The target was a STAS domain-containing protein from Oscillatoriales, or possibly one domain of it: MALLIRPSNDFNKKNSSLLQKKLQKILATRSEHCCVVDLASLNSINNYGLMTLFALRRIAKKNDCNLYLINLNDSVKYCLELTGLDQIFEVKQKSRQTHLNSEILCH

The starting binder was an antibody Fv: VH: QVQLQQSGPELVRPGASVKMSCKASGYTVADHETHWVKQRPGQALEWIGMIDANLGKITLNQKFRGKATLNVDKSSNTAYMQLSSLTSEDSAVYYCARFNYALDYWGQGTTLTVSS VL: DIQMTQSPASLSASVGETVTITCRASENVDFDLTWYQQKQGKSPQLLVYNMFLLAEGVPSRFSGSGSGTQFSLKINSLQPEDFGGYFCQHDYKSPWTFGGGTKLEVK

This is the structural model for those sequences.
């Protein structure tokens, strides 16, 4: 079973805080082993976005949940490479044949 | 505006116990981890532990197991730390701090003096 | 426990100078390295988190950098309000530990 997180716009202070609280609440009541963050709506990633990814990773780790990123554009991917964050965040490729609510299973 | 207001200074005798408070305003204390830190002059800060009231999780530095007890009272929006079996080594300034993405807000500190 | 070794222990500098303070972890802490400022008699204040992200309201003359075991805080063009204490901290695993601190004094 996988939990899908799909931000609709660039991160800001408010939507980051709400997302973190929502994830904490869900993982406190469920035994998820896989959490996927879909970054398709981001053209680039700002400091709130980086902070949010660190926070989500920490929340997932605290609950024994693996965190994966999908649908990074080249700009976001390059930013992760420049900062070295590509070494601590796992990027997965979602199959283009997946038509609906993706259930991305943990490996 | 986020603030952490700690209880006033304490002067106690060896062997006693003390309970310090950390009242949060501007946020719900149970929605964040509350961390406790000890500061003695000439020494590095020491992490005591944390409490996450919503998850029901307490993590203590092994050094402080049996020494420190952490609690949160949700109704008063206040975190508490009790220190037991006090010795002169417990004389220090004690901080509470909120974890968000780091320890972003700290209380003003509570000075504990253990003296015979 | 992960030991945090900070250097120098004290540093004298003039307004307008650029200074660098270092922090070394005894084991890898990924990006889980935080810098705080503490003025004498005051509580700590957050400066930099996750190695390189500036806390809200922190001037851009502050910057953090490093790798999994070696970290630096750089202060460009020192201002009078920058003199005081600085220390690093990791939150990679329990117990969290702090560097011994650096006292930055006016020359």
């Amino acid at each position: 079973m996988a939990l899908l997180i799909r931000p609709s716009n660039d991160f800001n202070k408010k939507n980051s805080s709400l997302l973190q609280k929502k994830l904490q609440k869900i993982l406190a009541t469920r035994s998820e082993h896989c959490c996927v963050v879909d970054l398709a709506s981001l053209n680039s990633i700002n400091n709130y976005g980086l902070m949010t990814l660190f926070a989500l990773r920490r929340i997932a780790k605290k609950n024994d949940c693996n965190l994966y990123l999908i649908n990074l554009n080249d700009s976001v991917k390059y930013c992760l490479e420049l900062t070295g964050l590509d070494q601590i965040f796992e990027v997965k490729q979602k199959s283009r044949q997946t038509h609906l609510n993706s259930e991305i299973l943990c490996h | 505006q986020v603030q952490l207001q700690q209880s006033g200074p304490e002067l106690v005798r060896p062997g006693a116990s003390v309970k310090m408070s950390c009242k949060a305003s501007g946020y719900t204390v149970a929605d964040h981890e509350t961390h406790w830190v000890k500061q003695r002059p000439g020494q590095a800060l020491e992490w005591i532990g944390m409490i996450d009231a919503n998850l029901g999780k307490i993590t203590l530095n092994q050094k402080f197991r049996g020494k420190a007890t952490l609690n949160v009272d949700k109704s008063s929006n206040t975190a508490y730390m009790q220190l037991s079996s006090l010795t002169s080594e417990d004389s220090a300034v004690y901080y509470c701090a909120r974890f968000n993405y780091a320890l972003d807000y700290w209380g003003q500190g509570t000075t504990l003096t253990v003296s015979s | 426990d992960i030991q945090m070794t900070q250097s120098p222990a004290s540093l004298s500098a003039s307004v307008g100078e650029t200074v660098t303070i270092t922090c070394r972890a005894s084991e890898n802490v990924d990006f889980d390295l935080t810098w705080y400022q503490q003025k004498q008699g005051k509580s700590p204040q957050l400066l930099v988190y996750n190695m390189f992200l500036l806390a809200e309201g922190v001037p851009s003359r502050f910057s953090g950098s490093g790798s999994g075991t070696q970290f630096s805080l750089k202060i460009n063009s020192l201002q009078p309000e920058d003199f005081g204490g600085y220390f690093c901290q990791h939150d990679y695993k329990s117990p969290w530990t702090f560097g011994g601190g650096t006292k930055l004094e006016v020359k």

The site was largely helical. The antibody's light chain (LC) covered a hydrophobic patch formed by the target's Leu50, Met51, Phe54, Leu85 and Ile88, with Arg57 and Lys13 nearby. The heavy chain (HC) also touched Met51 and paired acidic side chains with the target's Arg58 and Lys62. Antibody residues carry an HC or LC label and are numbered sequentially along each chain, while unlabelled numbered residues belong to the target.

All structures and binding effects here were computed, and only experiments could confirm them. Each step made one substitution in the current lead, meaning the best design up to that point.

## Step 1: LC Leu53 to aspartate

The first substitution put aspartate in place of LC Leu53, a CDR-L2 residue that lay against the target's Asn47, Leu50, Met51 and Phe54. The modelled interaction got much weaker, and the starting design remained the lead.

The variant could not be placed reliably on the target. A carboxylate is costly to remove from water, and this mostly oily surface probably offered nothing to repay that cost.

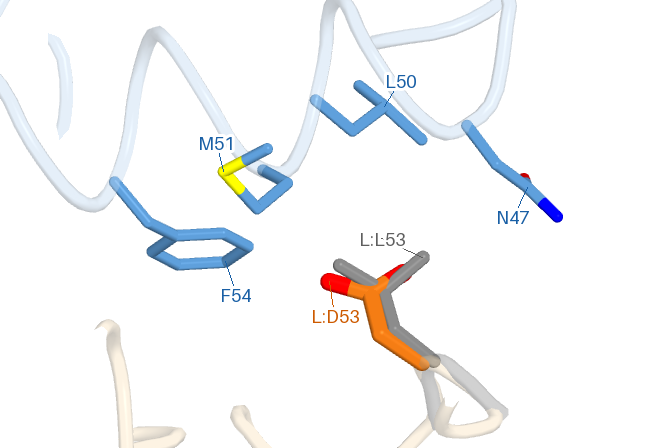
Aspartate (orange) in place of LC Leu53 (gray), laid onto the earlier pose, with the target's Asn47, Leu50, Met51 and Phe54 in blue. Dashes in these pictures mark polar contacts in a single prediction; the discussion ignores those that don't recur across predictions.

## Step 2: LC Phe52 to leucine

Next door, LC Phe52 rested on Leu50, Phe54 and Thr83. With leucine in its place, the modelled interaction weakened sharply, so the phenylalanine stayed.

No dependable binding pose emerged. Leucine is hydrophobic too, but it is smaller and has no flat face, which suggests that size and shape mattered beside the target's Phe54.

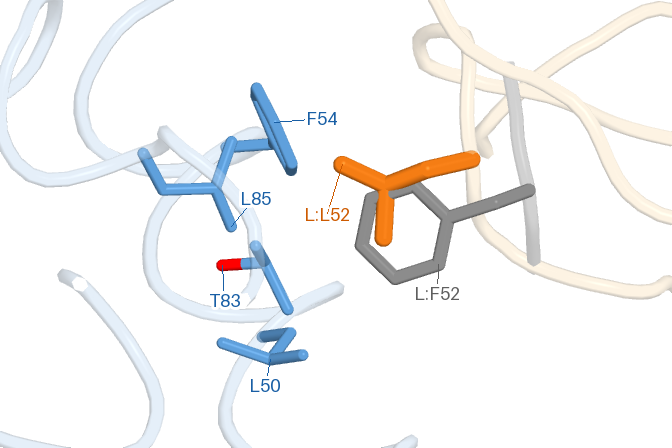
Leucine in place of LC Phe52, with the target's Leu50, Phe54, Thr83 and Leu85.

## Step 3: LC Asn50 to valine

This step tried valine in place of LC Asn50, another CDR-L2 residue touching Phe54. The result was a far weaker modelled interaction, and the substitution was dropped.

The position of the antibody became uncertain, and the original contact does not explain why. Valine might seem a natural partner for an aromatic ring, but its branching close to the backbone may have suited the loop poorly.

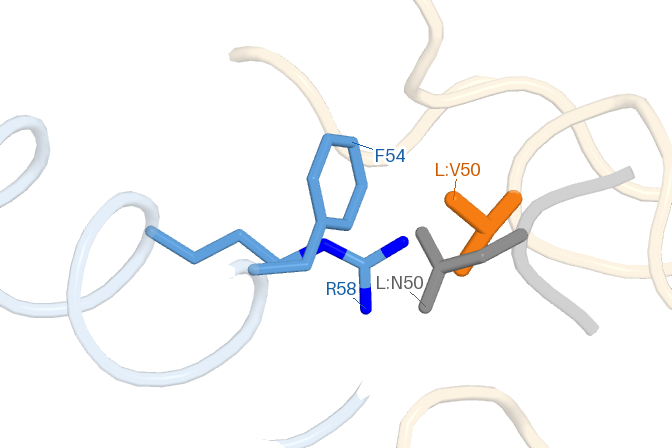
Valine in place of LC Asn50, near the target's Phe54 and Arg58.

## Step 4: HC Tyr101 to lysine

In CDR-H3, lysine went in place of HC Tyr101, whose side chain leaned on Met51. The modelled interaction lost a great deal of strength, leaving the lead unchanged.

There was no trustworthy pose to inspect. One plausible reason is charge: lysine brought a positive group to the edge of a hydrophobic patch, on a target face already rich in lysine and arginine.

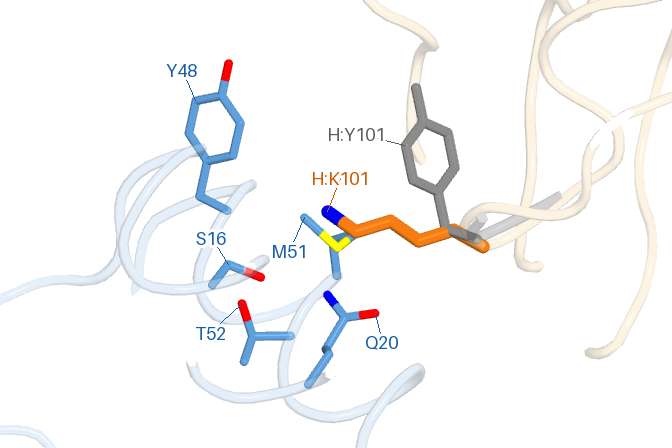
Lysine in place of HC Tyr101, laid onto the earlier pose, with the target's Ser16, Gln20, Tyr48, Met51 and Thr52.

## Step 5: LC Phe52 to isoleucine

Isoleucine was then tried in place of LC Phe52, the ring contacting Leu50, Phe54 and Thr83. This made the modelled interaction much weaker, and phenylalanine was retained.

As with leucine, the complex had no well-defined arrangement. Neither branched side chain appeared able to supply the reach or broad surface of the ring.

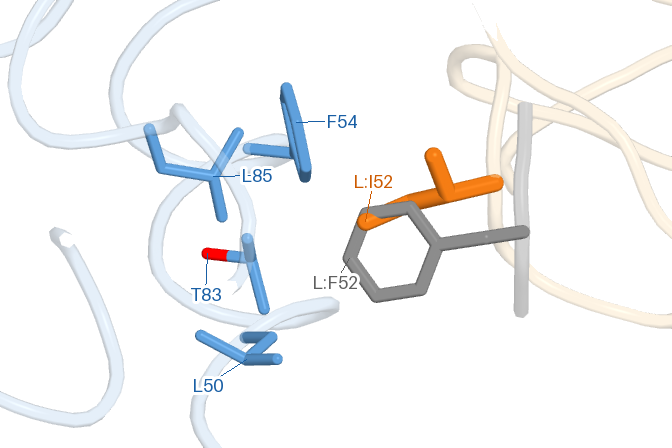
Isoleucine in place of LC Phe52, with the target's Leu50, Phe54, Thr83 and Leu85.

## Step 6: LC Phe31 to leucine

LC Phe31, in CDR-L1, nestled among Phe54, Leu85, Ile88 and the loop residue Gly84. Putting leucine in its place weakened the modelled interaction greatly, and the starting design held.

The variant's placement was too uncertain to read contacts from. Glycine has no side chain, so it can let a flat ring settle close to the backbone, and leucine probably could not reproduce that fit.

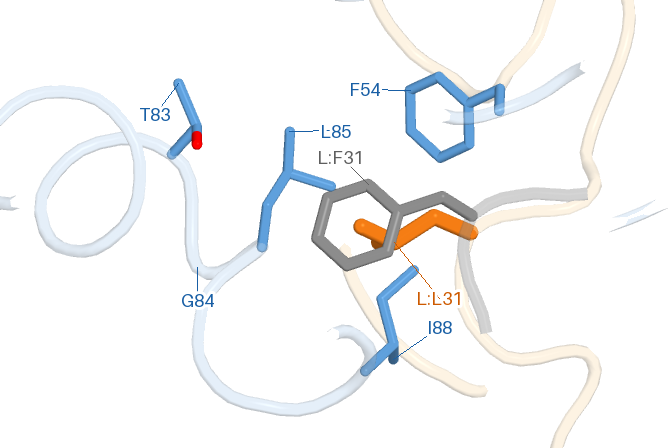
Leucine in place of LC Phe31, laid onto the earlier pose, with the target's Phe54, Thr83, Gly84, Leu85 and Ile88.

## Step 7: HC Tyr101 to asparagine

This substitution put asparagine in place of HC Tyr101, the CDR-H3 contact with Met51. The modelled interaction got much stronger, and the variant became the current lead.

HC Asn101 still lay against Met51, so the contacts alone do not account for the gain. Tyrosine may have been too bulky for the space. Asparagine could have eased that crowding without the length or charge of lysine.

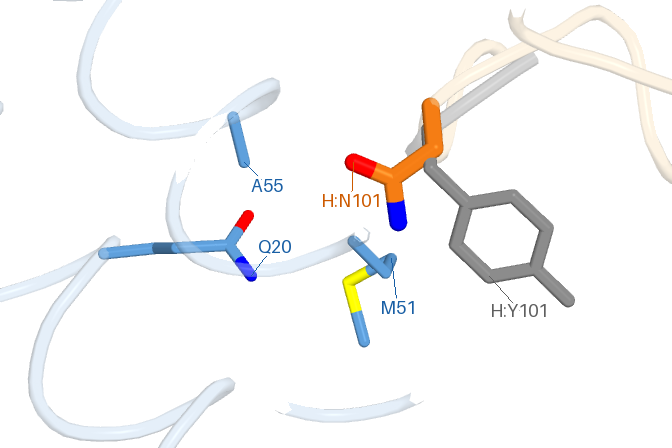
Asparagine in place of HC Tyr101, with the target's Gln20, Met51 and Ala55.

## Step 8: LC Asp30 to glutamine

With HC Asn101 carried forward, glutamine was tried in place of LC Asp30. This CDR-L1 aspartate formed a salt bridge with Arg57 and touched Ile88. A stronger modelled interaction followed, and the glutamine joined the lead.

LC Gln30 made a hydrogen bond to Arg57 and kept the Ile88 contact. The position sat between a charged residue and a hydrophobic one, and a longer, neutral side chain may have served both better. Giving up a salt bridge need not be costly, especially where water competes for the charges.

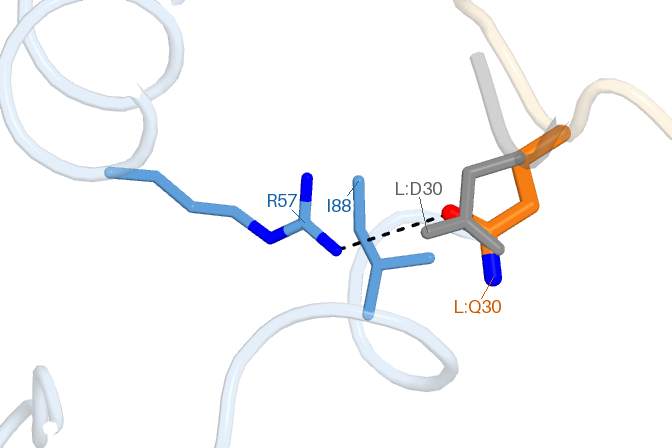
Glutamine in place of LC Asp30, with the target's Arg57 and Ile88.

## Step 9: HC Phe99 to tyrosine

HC Phe99, in CDR-H3, lay along Arg58. With tyrosine in its place, the strength of the modelled interaction was about the same, and the lead kept its phenylalanine.

The tyrosine preserved the packing and added a hydrogen bond to Arg58. That bond may simply have replaced ones that both partners could make with water, leaving little net benefit.

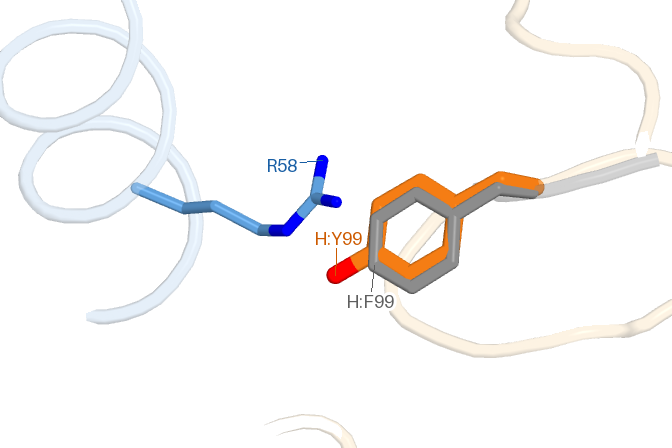
Tyrosine in place of HC Phe99, beside the target's Arg58.

## Step 10: LC Phe31 to isoleucine

The next substitution was isoleucine in place of LC Phe31, which in the current lead touched Phe54, Thr83, Gly84, Leu85 and Ile88. The modelled interaction came out far weaker, and the isoleucine was discarded.

LC Ile31 reached Phe54 and Ile88 but lost the stretch from Thr83 to Leu85. Elsewhere, LC Asp32 gained salt bridges with Arg57 and Lys61, and the backbone of LC Tyr92 hydrogen-bonded to Lys61. These additions evidently did not compensate. Together with the leucine result, this suggested that the site needed the full ring.

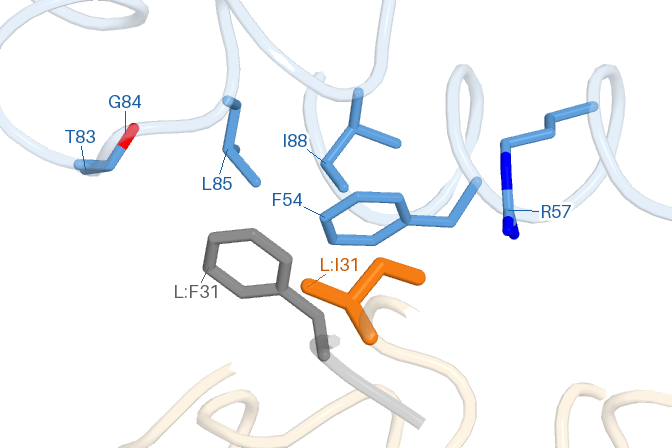
Isoleucine in place of LC Phe31, with the target's Phe54, Arg57, Thr83, Gly84, Leu85 and Ile88.

## Step 11: LC Phe52 to methionine

Methionine was tried in place of LC Phe52, now resting on Leu50 and Phe54. The modelled interaction got weaker, so the lead did not change.

LC Met52 kept Phe54 and picked up Leu85, but let go of Leu50. Its flexible chain may have adapted to the patch without covering it as the ring did. The loss was milder than with leucine or isoleucine, although those were tested in an earlier lead.

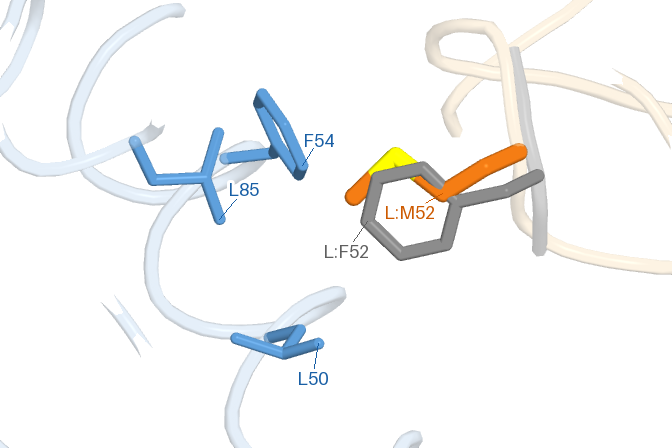
Methionine in place of LC Phe52, with the target's Leu50, Phe54 and Leu85.

## Step 12: LC Glu56 to aspartate

At the end of CDR-L2, LC Glu56 lay against Lys13 and formed a salt bridge with it. Aspartate in its place left the modelled interaction essentially unchanged, and glutamate was kept.

The shorter side chain gave up the packing but still made the salt bridge. Lysine is long and flexible, so it could probably meet either acid.

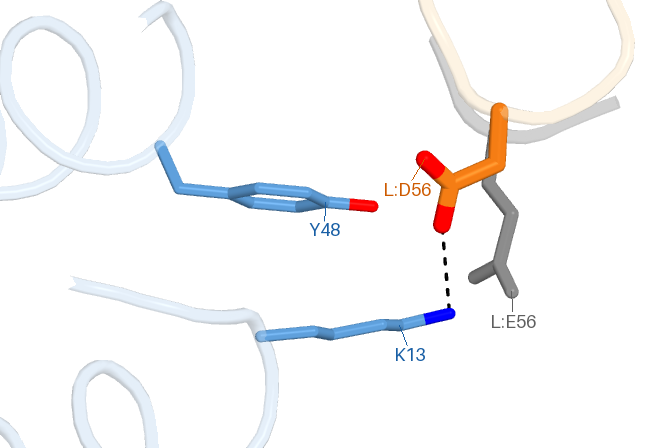
Aspartate in place of LC Glu56, with the target's Lys13 and Tyr48.

## Step 13: HC Asn101 to proline

This step put proline in place of HC Asn101, the neighbor of Met51. The change weakened the modelled interaction and was not carried forward.

Proline also touched Met51, so the contacts again offered little explanation. It restricts the backbone and lacks asparagine's hydrogen-bonding side chain, either of which could have affected CDR-H3. Being compact was apparently not enough.

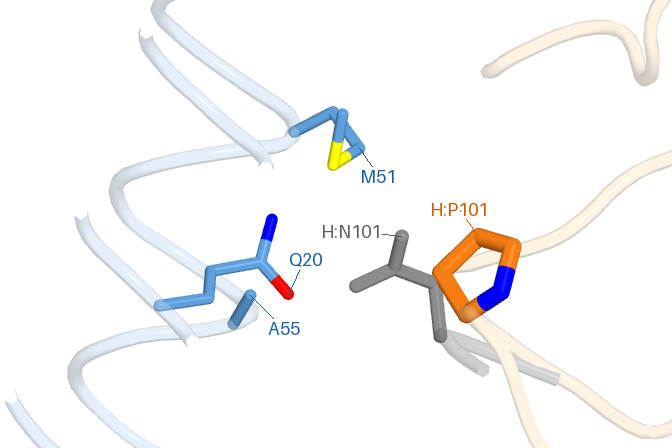
Proline in place of HC Asn101, with the target's Gln20, Met51 and Ala55.

## Step 14: LC Glu56 to threonine

Threonine went in place of LC Glu56, the salt-bridge partner of Lys13. The modelled interaction was weaker for it, and the glutamate stayed.

LC Thr56 made no lasting contact with the target. Since aspartate had been tolerated, the missing negative charge was the likeliest cause.

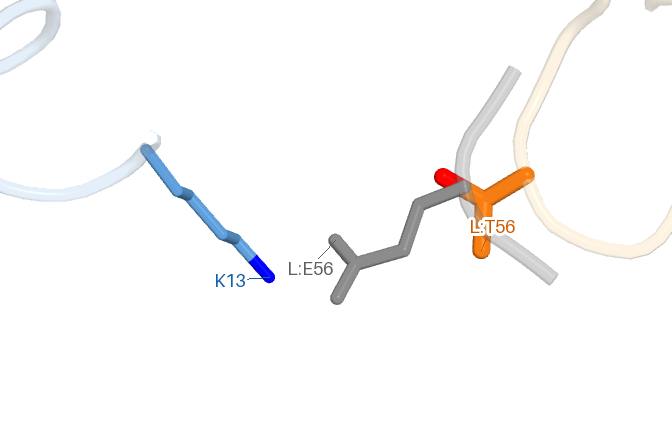
Threonine in place of LC Glu56, near the target's Lys13.

## Step 15: HC Asn54 to isoleucine

In CDR-H2, HC Asn54 only grazed Gln24 and Ala28. With isoleucine in its place, the modelled interaction grew stronger, and this variant took over as the current lead.

HC Ile54 settled against Gln24. Glutamine has a polar tip, but the carbon portion of its side chain offers a surface for nonpolar packing. Isoleucine probably used that surface to turn a glancing contact into a useful one.

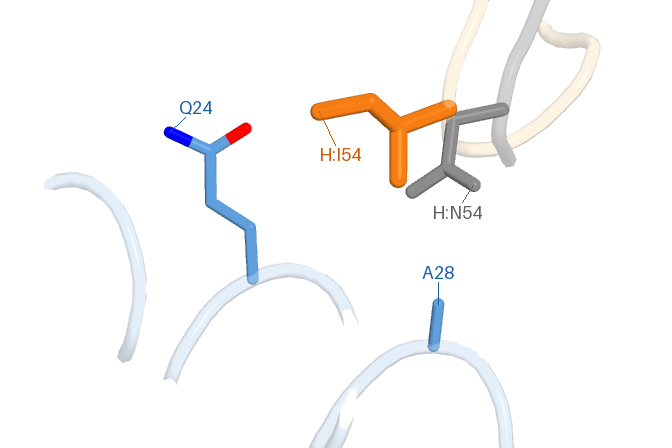
Isoleucine in place of HC Asn54, with the target's Gln24 and Ala28.

## Step 16: HC Ile54 to serine

Serine was then tried in place of HC Ile54, which rested on Gln24. Strength fell in the modelled interaction, so the isoleucine was retained.

HC Ser54 had no consistent contact with the target, and neighboring HC Leu55 lost its packing on Ala28. Along with the asparagine comparison, this suggested that nonpolar bulk helped hold CDR-H2 against the helix.

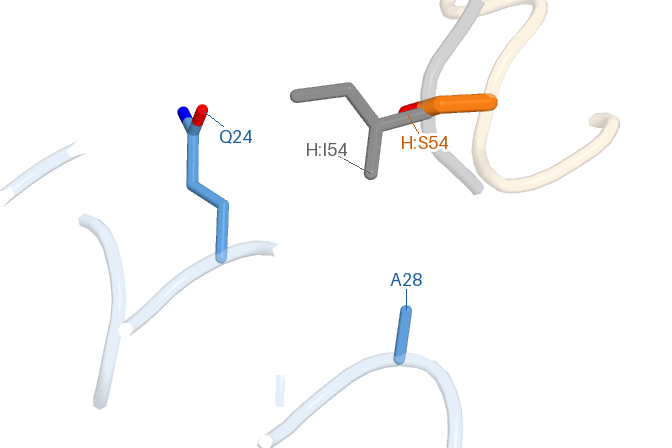
Serine in place of HC Ile54, with the target's Gln24 and Ala28.

## The final design

The best design overall was the lead from step 15: VH: QVQLQQSGPELVRPGASVKMSCKASGYTVADHETHWVKQRPGQALEWIGMIDAILGKITLNQKFRGKATLNVDKSSNTAYMQLSSLTSEDSAVYYCARFNNALDYWGQGTTLTVSS VL: DIQMTQSPASLSASVGETVTITCRASENVQFDLTWYQQKQGKSPQLLVYNMFLLAEGVPSRFSGSGSGTQFSLKINSLQPEDFGGYFCQHDYKSPWTFGGGTKLEVK

It carried asparagine in place of HC Tyr101, glutamine in place of LC Asp30 and isoleucine in place of HC Asn54. Its modelled interaction was much stronger than that of the starting design, and its interface was predicted with confidence.

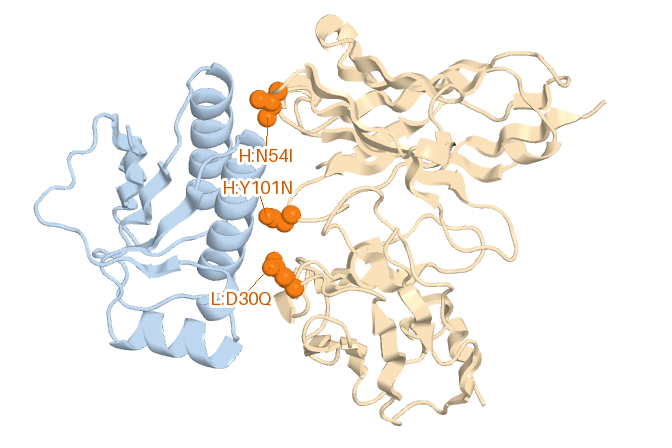
The final complex, with the target in pale blue, the binder in pale orange and the side chains that differ from the start as orange spheres.

## What this target wants from a binder

The predictions favored a light chain that covers the hydrophobic patch around Phe54, with phenylalanine at LC 31 and LC 52, leucine at LC 53 and asparagine at LC 50. They argued against swapping either ring for an aliphatic side chain, putting an acid at LC 53 or using valine at LC 50.

Beside Met51, they favored a small, neutral amide at HC 101 over tyrosine, proline and especially lysine. At the edges they preferred glutamine at LC 30 for Arg57 and Ile88, either acid at LC 56 for Lys13, and nonpolar bulk at HC 54 for Gln24. Short, neutral polar residues fared worse at those last two positions. Either phenylalanine or tyrosine at HC 99 suited Arg58.

The final model also paired HC Asp31 with Lys21 and Lys25, HC Glu33 with Arg58 and Lys62, and HC Asp52 with Lys62, though no step tested these acids. Overall, the predictions favored keeping the aromatic core intact and matching the surrounding side chains to their local partners, since an extra hydrogen bond or salt bridge did not by itself ensure a stronger modelled interaction.